The target was an immunodominant staphylococcal antigen IsaB family protein from Staphylococcus: KKWGHGEGGASGASTQGTTDLKAQTPWYSYEGYTTYDPSFTQDYNFVRALKYDNVSIDGYKVDTDAKKEFDHNKKVYDTTVEFNSDNEVVQITFFTKPDSVSKATFKKAHASNEITEEGKLGNKDGSYVKYATNDGFYTAFFDQNDRLMEVTIGQ

The starting design was a 65-residue, three-helix minibinder: MRPDYSEETISKIKKELMKSIKKNGKAKSDEELVSVAKEILEKLGLEVSDDAIIYLKIQKYLLTN

Structure prediction before any mutation:
Amino acid sequence: KKWGHGEGGASGASTQGTTDLKAQTPWYSYEGYTTYDPSFTQDYNFVRALKYDNVSIDGYKVDTDAKKEFDHNKKVYDTTVEFNSDNEVVQITFFTKPDSVSKATFKKAHASNEITEEGKLGNKDGSYVKYATNDGFYTAFFDQNDRLMEVTIGQ
Amino acid sequence: MRPDYSEETISKIKKELMKSIKKNGKAKSDEELVSVAKEILEKLGLEVSDDAIIYLKIQKYLLTN
Repeated sequence: KKWGHGEGGASGASTQGTTDLKAQTPWYSYEGYTTYDPSFTQDYNFVRALKYDNVSIDGYKVDTDAKKEFDHNKKVYDTTVEFNSDNEVVQITFFTKPDSVSKATFKKAHASNEITEEGKLGNKDGSYVKYATNDGFYTAFFDQNDRLMEVTIGQ
Repeated sequence: MRPDYSEETISKIKKELMKSIKKNGKAKSDEELVSVAKEILEKLGLEVSDDAIIYLKIQKYLLTN
């Protein structure tokens, strides 16, 4: 798909800043902030941006090549950005209201991405599903009623 | 549902969890994980609630996986 005036449904976050090496592959991006309402996690553009490690929250994007290390963090509303000692972003976490997005609904929307692990957080404390991205991962956490409550993007 | 911790409190929690993992390894049971979470919350003067314990469980999972 080539960008242009007639490209219907394209969001302002989606871009086709293609190089000649990847001209045929759609390039997805998400740039913005999160909301407590979980519905944005079901948007196909968000799902694909995760796959391509191209999600920026409040201008922060996980650097999948950075040294895995927690040094400090920054909070913006429901989002926490974690940094290593070189101030590289190593993790982004956001919370959602555990209501309209169930585990089944989340898995359906994210079916194009590969699940690498899932399990429980102990007795009656919820569960998680971990997905691979091209160079990192993200994990969705669900409460005891299987409602999405947290997503962590990592390396 | 989630705790609304400050940046400083989040850092303290993560550092306490990192110390616990270095000293004791991964929890061997859910009961041990709950006990470790409660101890850290109490040490830091934080409310011991189900939501806080779940938050610490998630943080420990992320630090070890």

The site lay mostly on target strands. The binder's N-terminal loop and helix 1 met the target's Phe70, Asn73 to Lys75, Glu82 and Phe95, while helix 3 covered Leu121, Tyr128 and Phe141, amid the acidic Glu117, Asp125 and Glu150. All residues numbered above 65 are the target's, and all mutations are the binder's. Every structure, gain and loss described here was computed, not measured.

The first variant, R2I, Y5M, D30S and Y61A, was expected to hurt badly. It could not be placed reliably on the target. Tyr61 had lain against Tyr128 and Phe141 and hydrogen-bonded to Glu117, so losing its ring was one plausible cause among four.

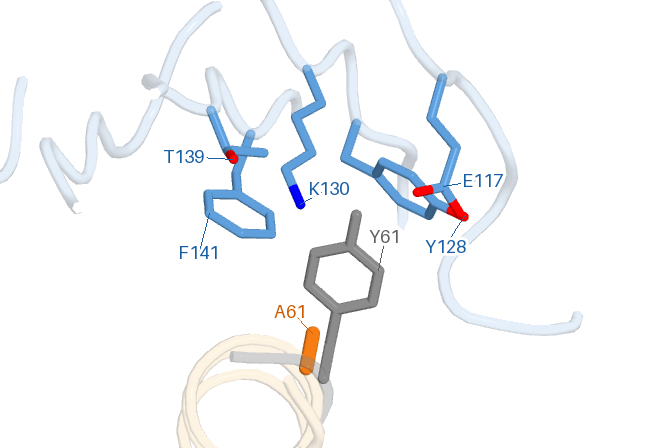
Y61A overlaid on the starting pose, with the old side chain gray, the new one orange and target residues, including Glu117, Tyr128 and Phe141, blue. Throughout, dashed lines are the polar contacts of just the one model drawn; the discussion ignores those that don't recur across predictions.

R2M, L33E and Q59R together were expected to help. The pose shifted, and Arg59 in helix 3 formed a salt bridge with Glu150, which glutamine had only grazed. Met2 kept the contact with Phe95, offering it a nonpolar partner, while position 33 in helix 2 stayed off the interface. Leu63 reached Phe70 as Lys14 left it. The new charge pair was an attractive explanation, though never isolated. This variant became the template, the design on which further mutations were made.

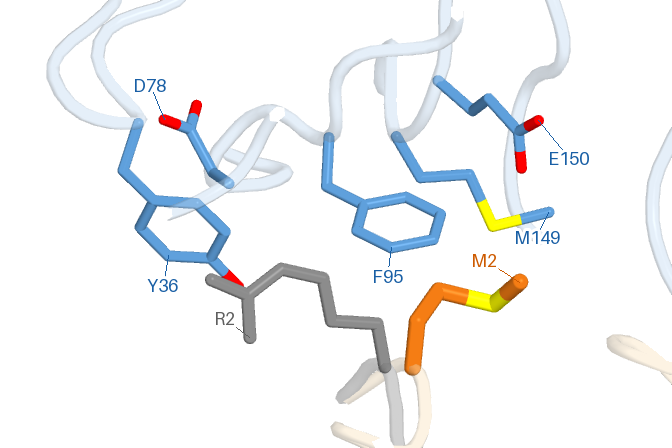
R2M beside the target's Tyr36, Phe95 and Met149.

Y5E, I10N and Y61F were expected to hurt. Glu5 kept the backbone hydrogen bond to Lys75, but Asn10 gave up isoleucine's packing against Asn73 and Lys75. Phe61 retained its aromatic neighbours but had no hydroxyl for Glu117. Either loss could have mattered.

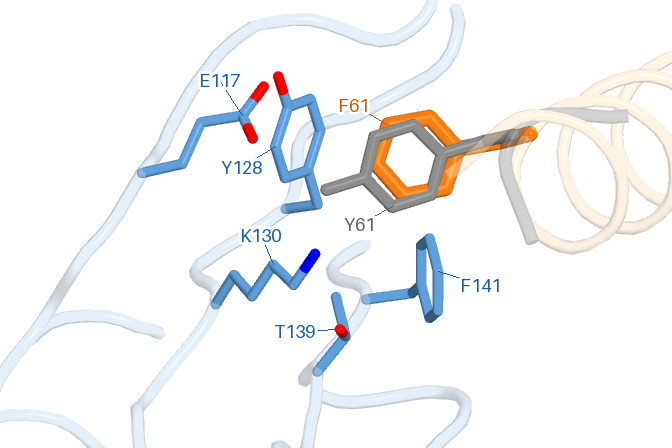
Y61F among the target's Glu117, Tyr128 and Phe141.

Combining D4E, E7L, I10N and K14Y was expected to hurt severely. Positions 4, 7 and 10 had held Lys75 through a salt bridge, a hydrogen bond to its backbone and packing, and all three largely let go. Tyr14 lay against Phe70 but could not replace lysine's salt bridge to Glu82. Helix 1 and the preceding loop had probably lost too many anchors.

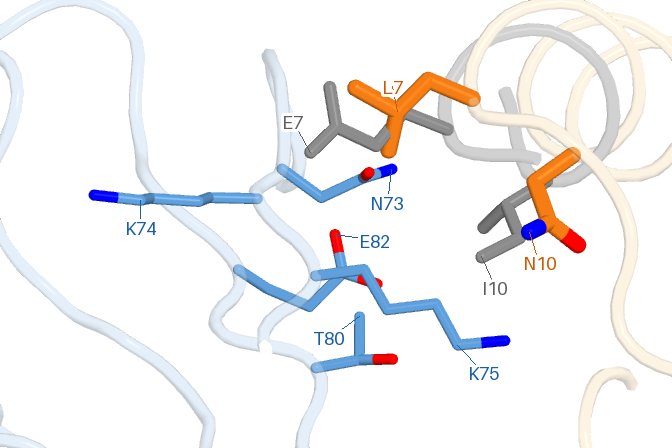
E7L and I10N opposite the target's Asn73, Lys74 and Lys75.

D30R, I54L and L63H were expected to hurt greatly. Asp30 in helix 2 had sat close to the like-charged Asp125, but it also touched Gly122 and hydrogen-bonded to Asn123, whereas Arg30 only brushed that loop. Leu54 added Leu121 and Met149, His63 stayed on Phe70, and the pose shifted. Removing a repulsion and adding packing apparently did not make up for the disruption.

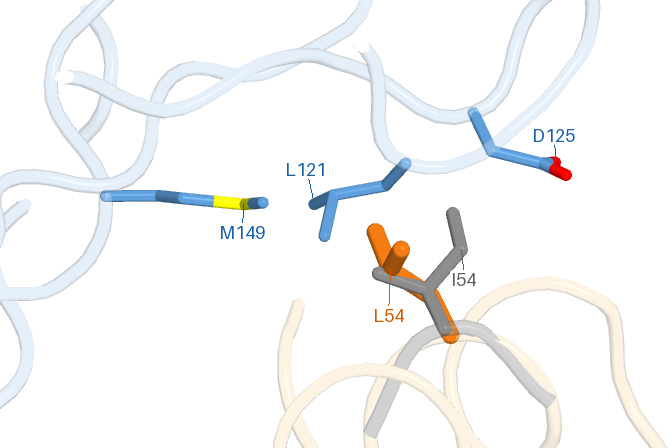
I54L near the target's Leu121, Asp125 and Met149.

The variant carrying E7I, E16Y, D30E and I58R was expected to hurt badly. Ile7 lost the hydrogen bonds to Asn73 and Lys75, Glu30 kept only part of the hold on Asn123, and Tyr16 made no lasting contact. Arg58 gained a salt bridge to Glu150, but placing a charge against the hydrophobic Leu121 and Phe141 may have carried its own cost.

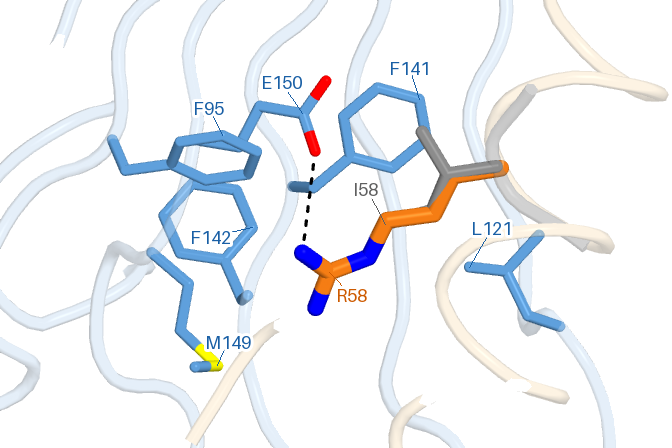
I58R with the target's Leu121, Phe141 and Glu150.

Next came M1Q, M18I, E42K and K60M, which were expected to help. Ile18 in helix 1 settled against Phe70, where methionine had made no stable contact in the template. Lys14 and Lys15 joined it as Leu63 withdrew, and Met2 reached Met149. Gln1 still only grazed the target's Tyr36, and positions 42 and 60 stayed off the interface. Better burial of Phe70 was a reasonable inference, and this variant became the template.

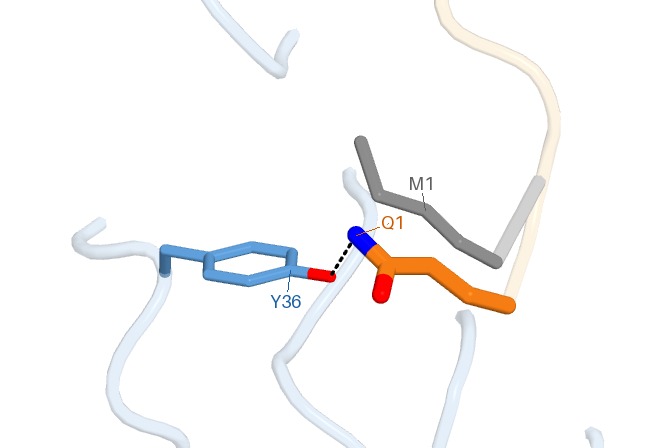
M1Q next to the target's Tyr36.

On that template, I54K, K57R and L62A were expected to hurt. Arg57 preserved the salt bridge to Asp125, and Lys54 moved from Asp125 to Met149. Ala62 was too short to reach Phe141 and Thr152 as leucine had, probably leaving helix 3 less well seated.

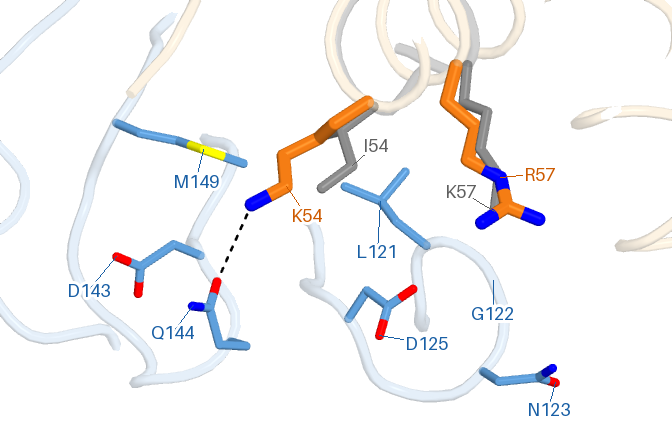
K57R and I54K near the target's Leu121, Asp125 and Met149.

D4E, D30S, I58L and N65A were expected to hurt severely. No dependable pose emerged, so contacts could not explain the result. The replaced residues had touched widely spread points: Lys75, Gly122, the Leu121 and Phe141 patch, and Lys130.

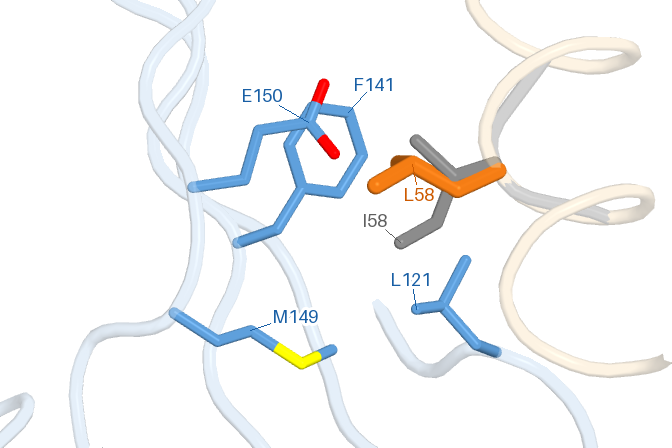
I58L overlaid on the template's pose, by the target's Leu121 and Phe141.

With Y5F, S11P, Y61W and N65S, the change was expected to hurt. Trp61 spread onto Lys130 and Thr139 but lost the hydrogen bond to Glu117, and Ser65 lost the backbone bond to Lys130. Phe5 kept its backbone bond. Proline may have distorted helix 1, since Lys15 and Ile18 both left Phe70, although Leu63 returned to it.

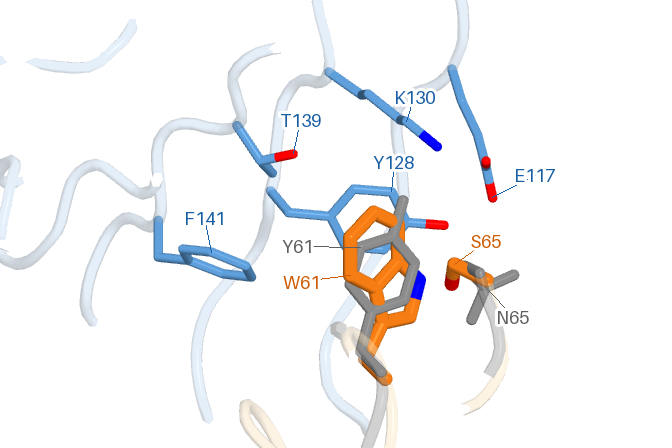
Y61W and N65S with the target's Glu117, Tyr128 and Lys130.

M2F, E7L, I54T and Y55F were expected to hurt. Both phenylalanines kept their predecessors' packing, and Thr54 added a hydrogen bond to Asp125. Leu7, however, could not accept the hydrogen bond from the Lys75 backbone, and Asp4 and Tyr5 lost their bonds to that lysine too. This suggested that Glu7 helped hold the N-terminal loop in place.

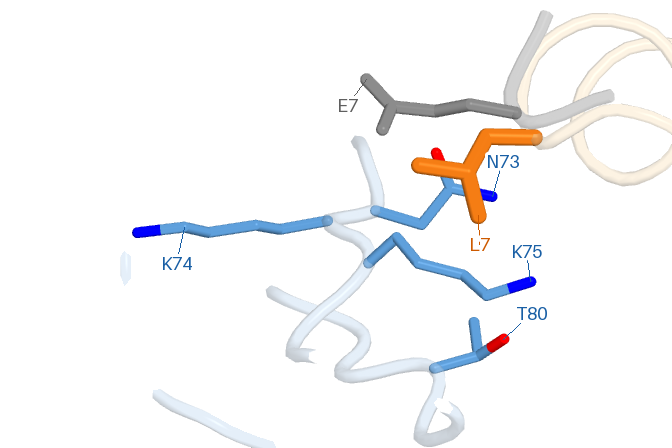
E7L against the target's Asn73, Lys74 and Lys75.

The set Q1M, M2H, I10Q and K14D was expected to hurt. Asp14 turned a salt bridge with Glu82 into a meeting of like charges, and Arg59 switched from Glu150 to Glu82. His2 lost Met149, Gln10 traded packing on Lys75 for a hydrogen bond to Thr80, and Met1 remained peripheral. The charge reversal was the most obvious suspect.

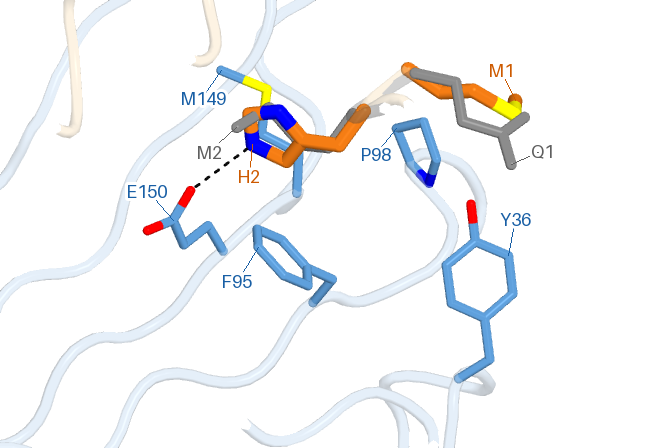
M2H and Q1M near the target's Tyr36, Phe95 and Met149.

E7D, K57Y and I58L were expected to hurt greatly. Asp7 kept both hydrogen bonds, and Leu58 still touched Leu121 and Phe141. Tyr57 exchanged the Asp125 salt bridge for contacts along Leu121 to Asn123, while Tyr61 lost its bond to Glu117. Those polar losses may have contributed, though the contacts hardly accounted for so large a drop.

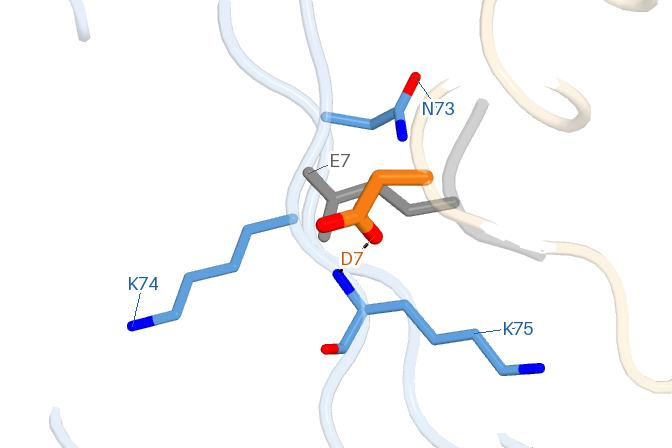
E7D beside the target's Asn73, Lys74 and Lys75.

Introducing E7R, I54Y and Y61A was expected to hurt badly. The binder took a different pose, with Arg7 leaving the Asn73 to Lys75 strand to pair with Asp78. Tyr54 lay on Leu121 and Gly122, and Ala61 had no stable partner. A positive charge facing two lysines, together with the missing ring, had plausibly released both sides of the interface.

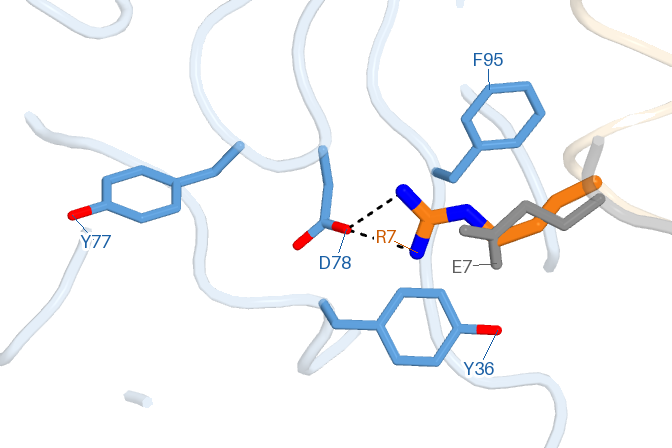
E7R, with the old binder overlaid on the new pose, near the target's Tyr36, Asp78 and Phe95.

D4Q, I54N, L62V and N65E were expected to hurt severely. With no credible placement, the cause remained uncertain. Neutral Gln4 could not have kept the Lys75 salt bridge, and the shorter Val62 might have missed Phe141 and Thr152.

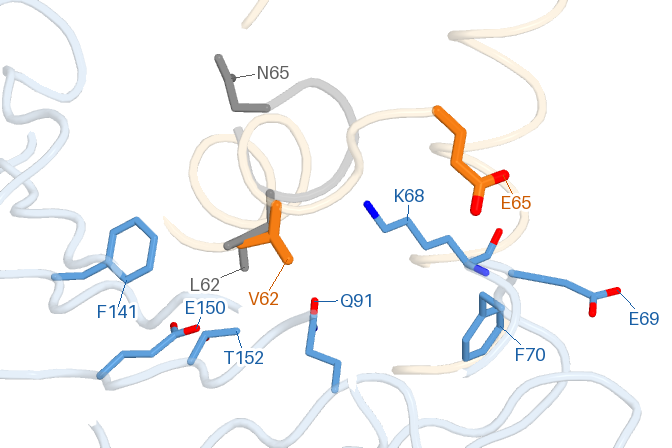
L62V and N65E overlaid on the template's pose, with the target's Phe70, Phe141 and Thr152.

Together, I18L, I58Y and R59M were expected to hurt greatly. The binding mode was again unresolved. Met59 lacked the charge that had paired with Glu150, Tyr58 may have crowded Leu121 and Phe141, and Leu18 altered the shape offered to Phe70.

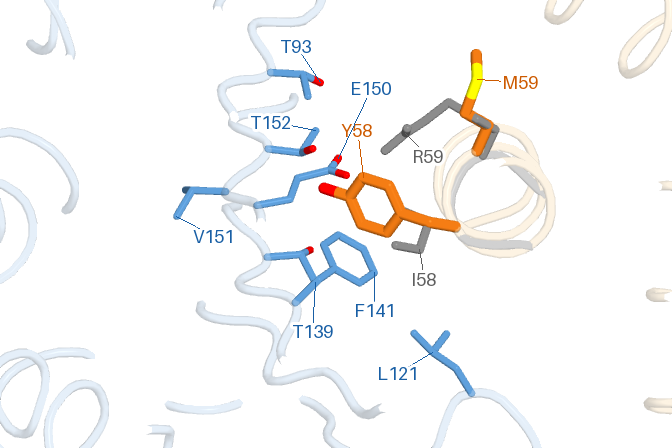
I58Y and R59M overlaid on the template's pose, by the target's Leu121, Phe141 and Glu150.

D4A, D30V, I54A and R59K were expected to hurt badly. Lys59 still paired with Glu150, but in a different pose. Ala4 lost the Lys75 salt bridge, Val30 left Gly122 and Ala54 left Asp125, so one retained charge pair seemed insufficient to keep the orientation.

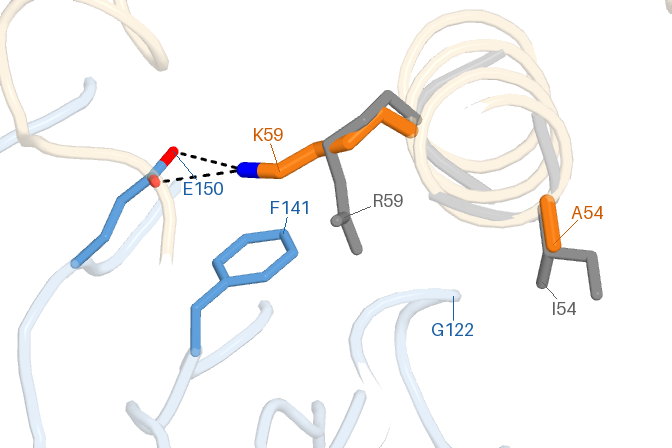
R59K and I54A, with the old binder overlaid on the new pose, near the target's Gly122, Phe141 and Glu150.

The variant with D4Y, Y5R and I54M was expected to hurt. Tyr4 abandoned Lys75 for Phe95, Arg5 lost the backbone bond to Lys75, and Met2 came off Phe95 and Met149. Met54 added packing on Leu121 and Met149, apparently too little to offset the rearranged loop.

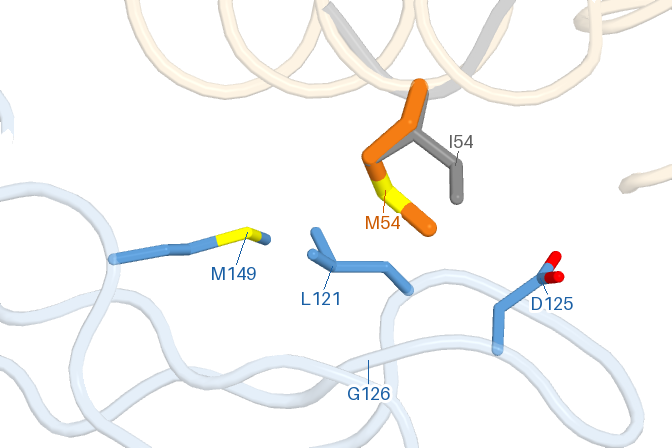
I54M among the target's Leu121, Asp125 and Met149.

The best design was therefore the template carrying M1Q, R2M, M18I, L33E, E42K, Q59R and K60M. It was predicted to be far better than the start, and its interface was modelled with confidence.

Its sequence was: QMPDYSEETISKIKKELIKSIKKNGKAKSDEEEVSVAKEILKKLGLEVSDDAIIYLKIRMYLLTN

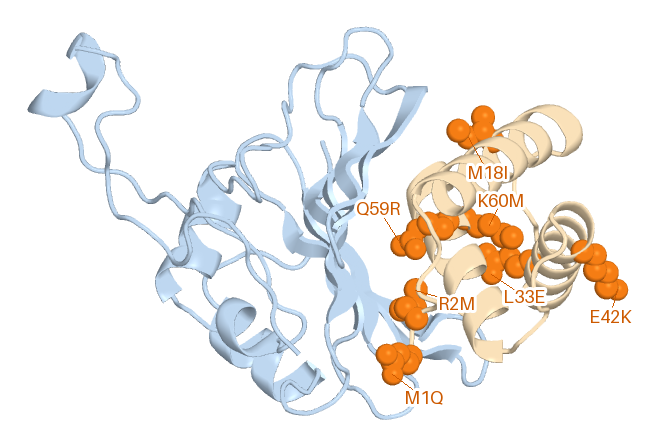
The final complex, with the target pale blue, the binder pale orange and side chains that differ from the start as orange spheres.

The predictions favored a binder that covered three hydrophobic patches on the target. Ile18 and the long side chains of Lys14 and Lys15 gathered on Phe70. Met2 and Tyr55 covered Phe95, with Met2 extending to Met149. Ile58, Tyr61 and Leu62 surrounded Phe141, with tyrosine supplying both a ring and a hydroxyl for Glu117.

Around these patches they favored matched polar groups: Asp4 and Glu7 at the target's Lys75, and positive side chains at binder positions 14, 57 and 59 facing Glu82, Asp125 and Glu150, respectively. They disfavored variants that loosened the Lys75 network, removed or reversed those charges, shortened positions 61 or 62, replaced Ile58 or put proline in helix 1. No variant replacing Asp30 or Ile54 came out ahead either, despite their seemingly imperfect match with Asp125. Because mutations always came in groups, each preference for a single position remained an inference.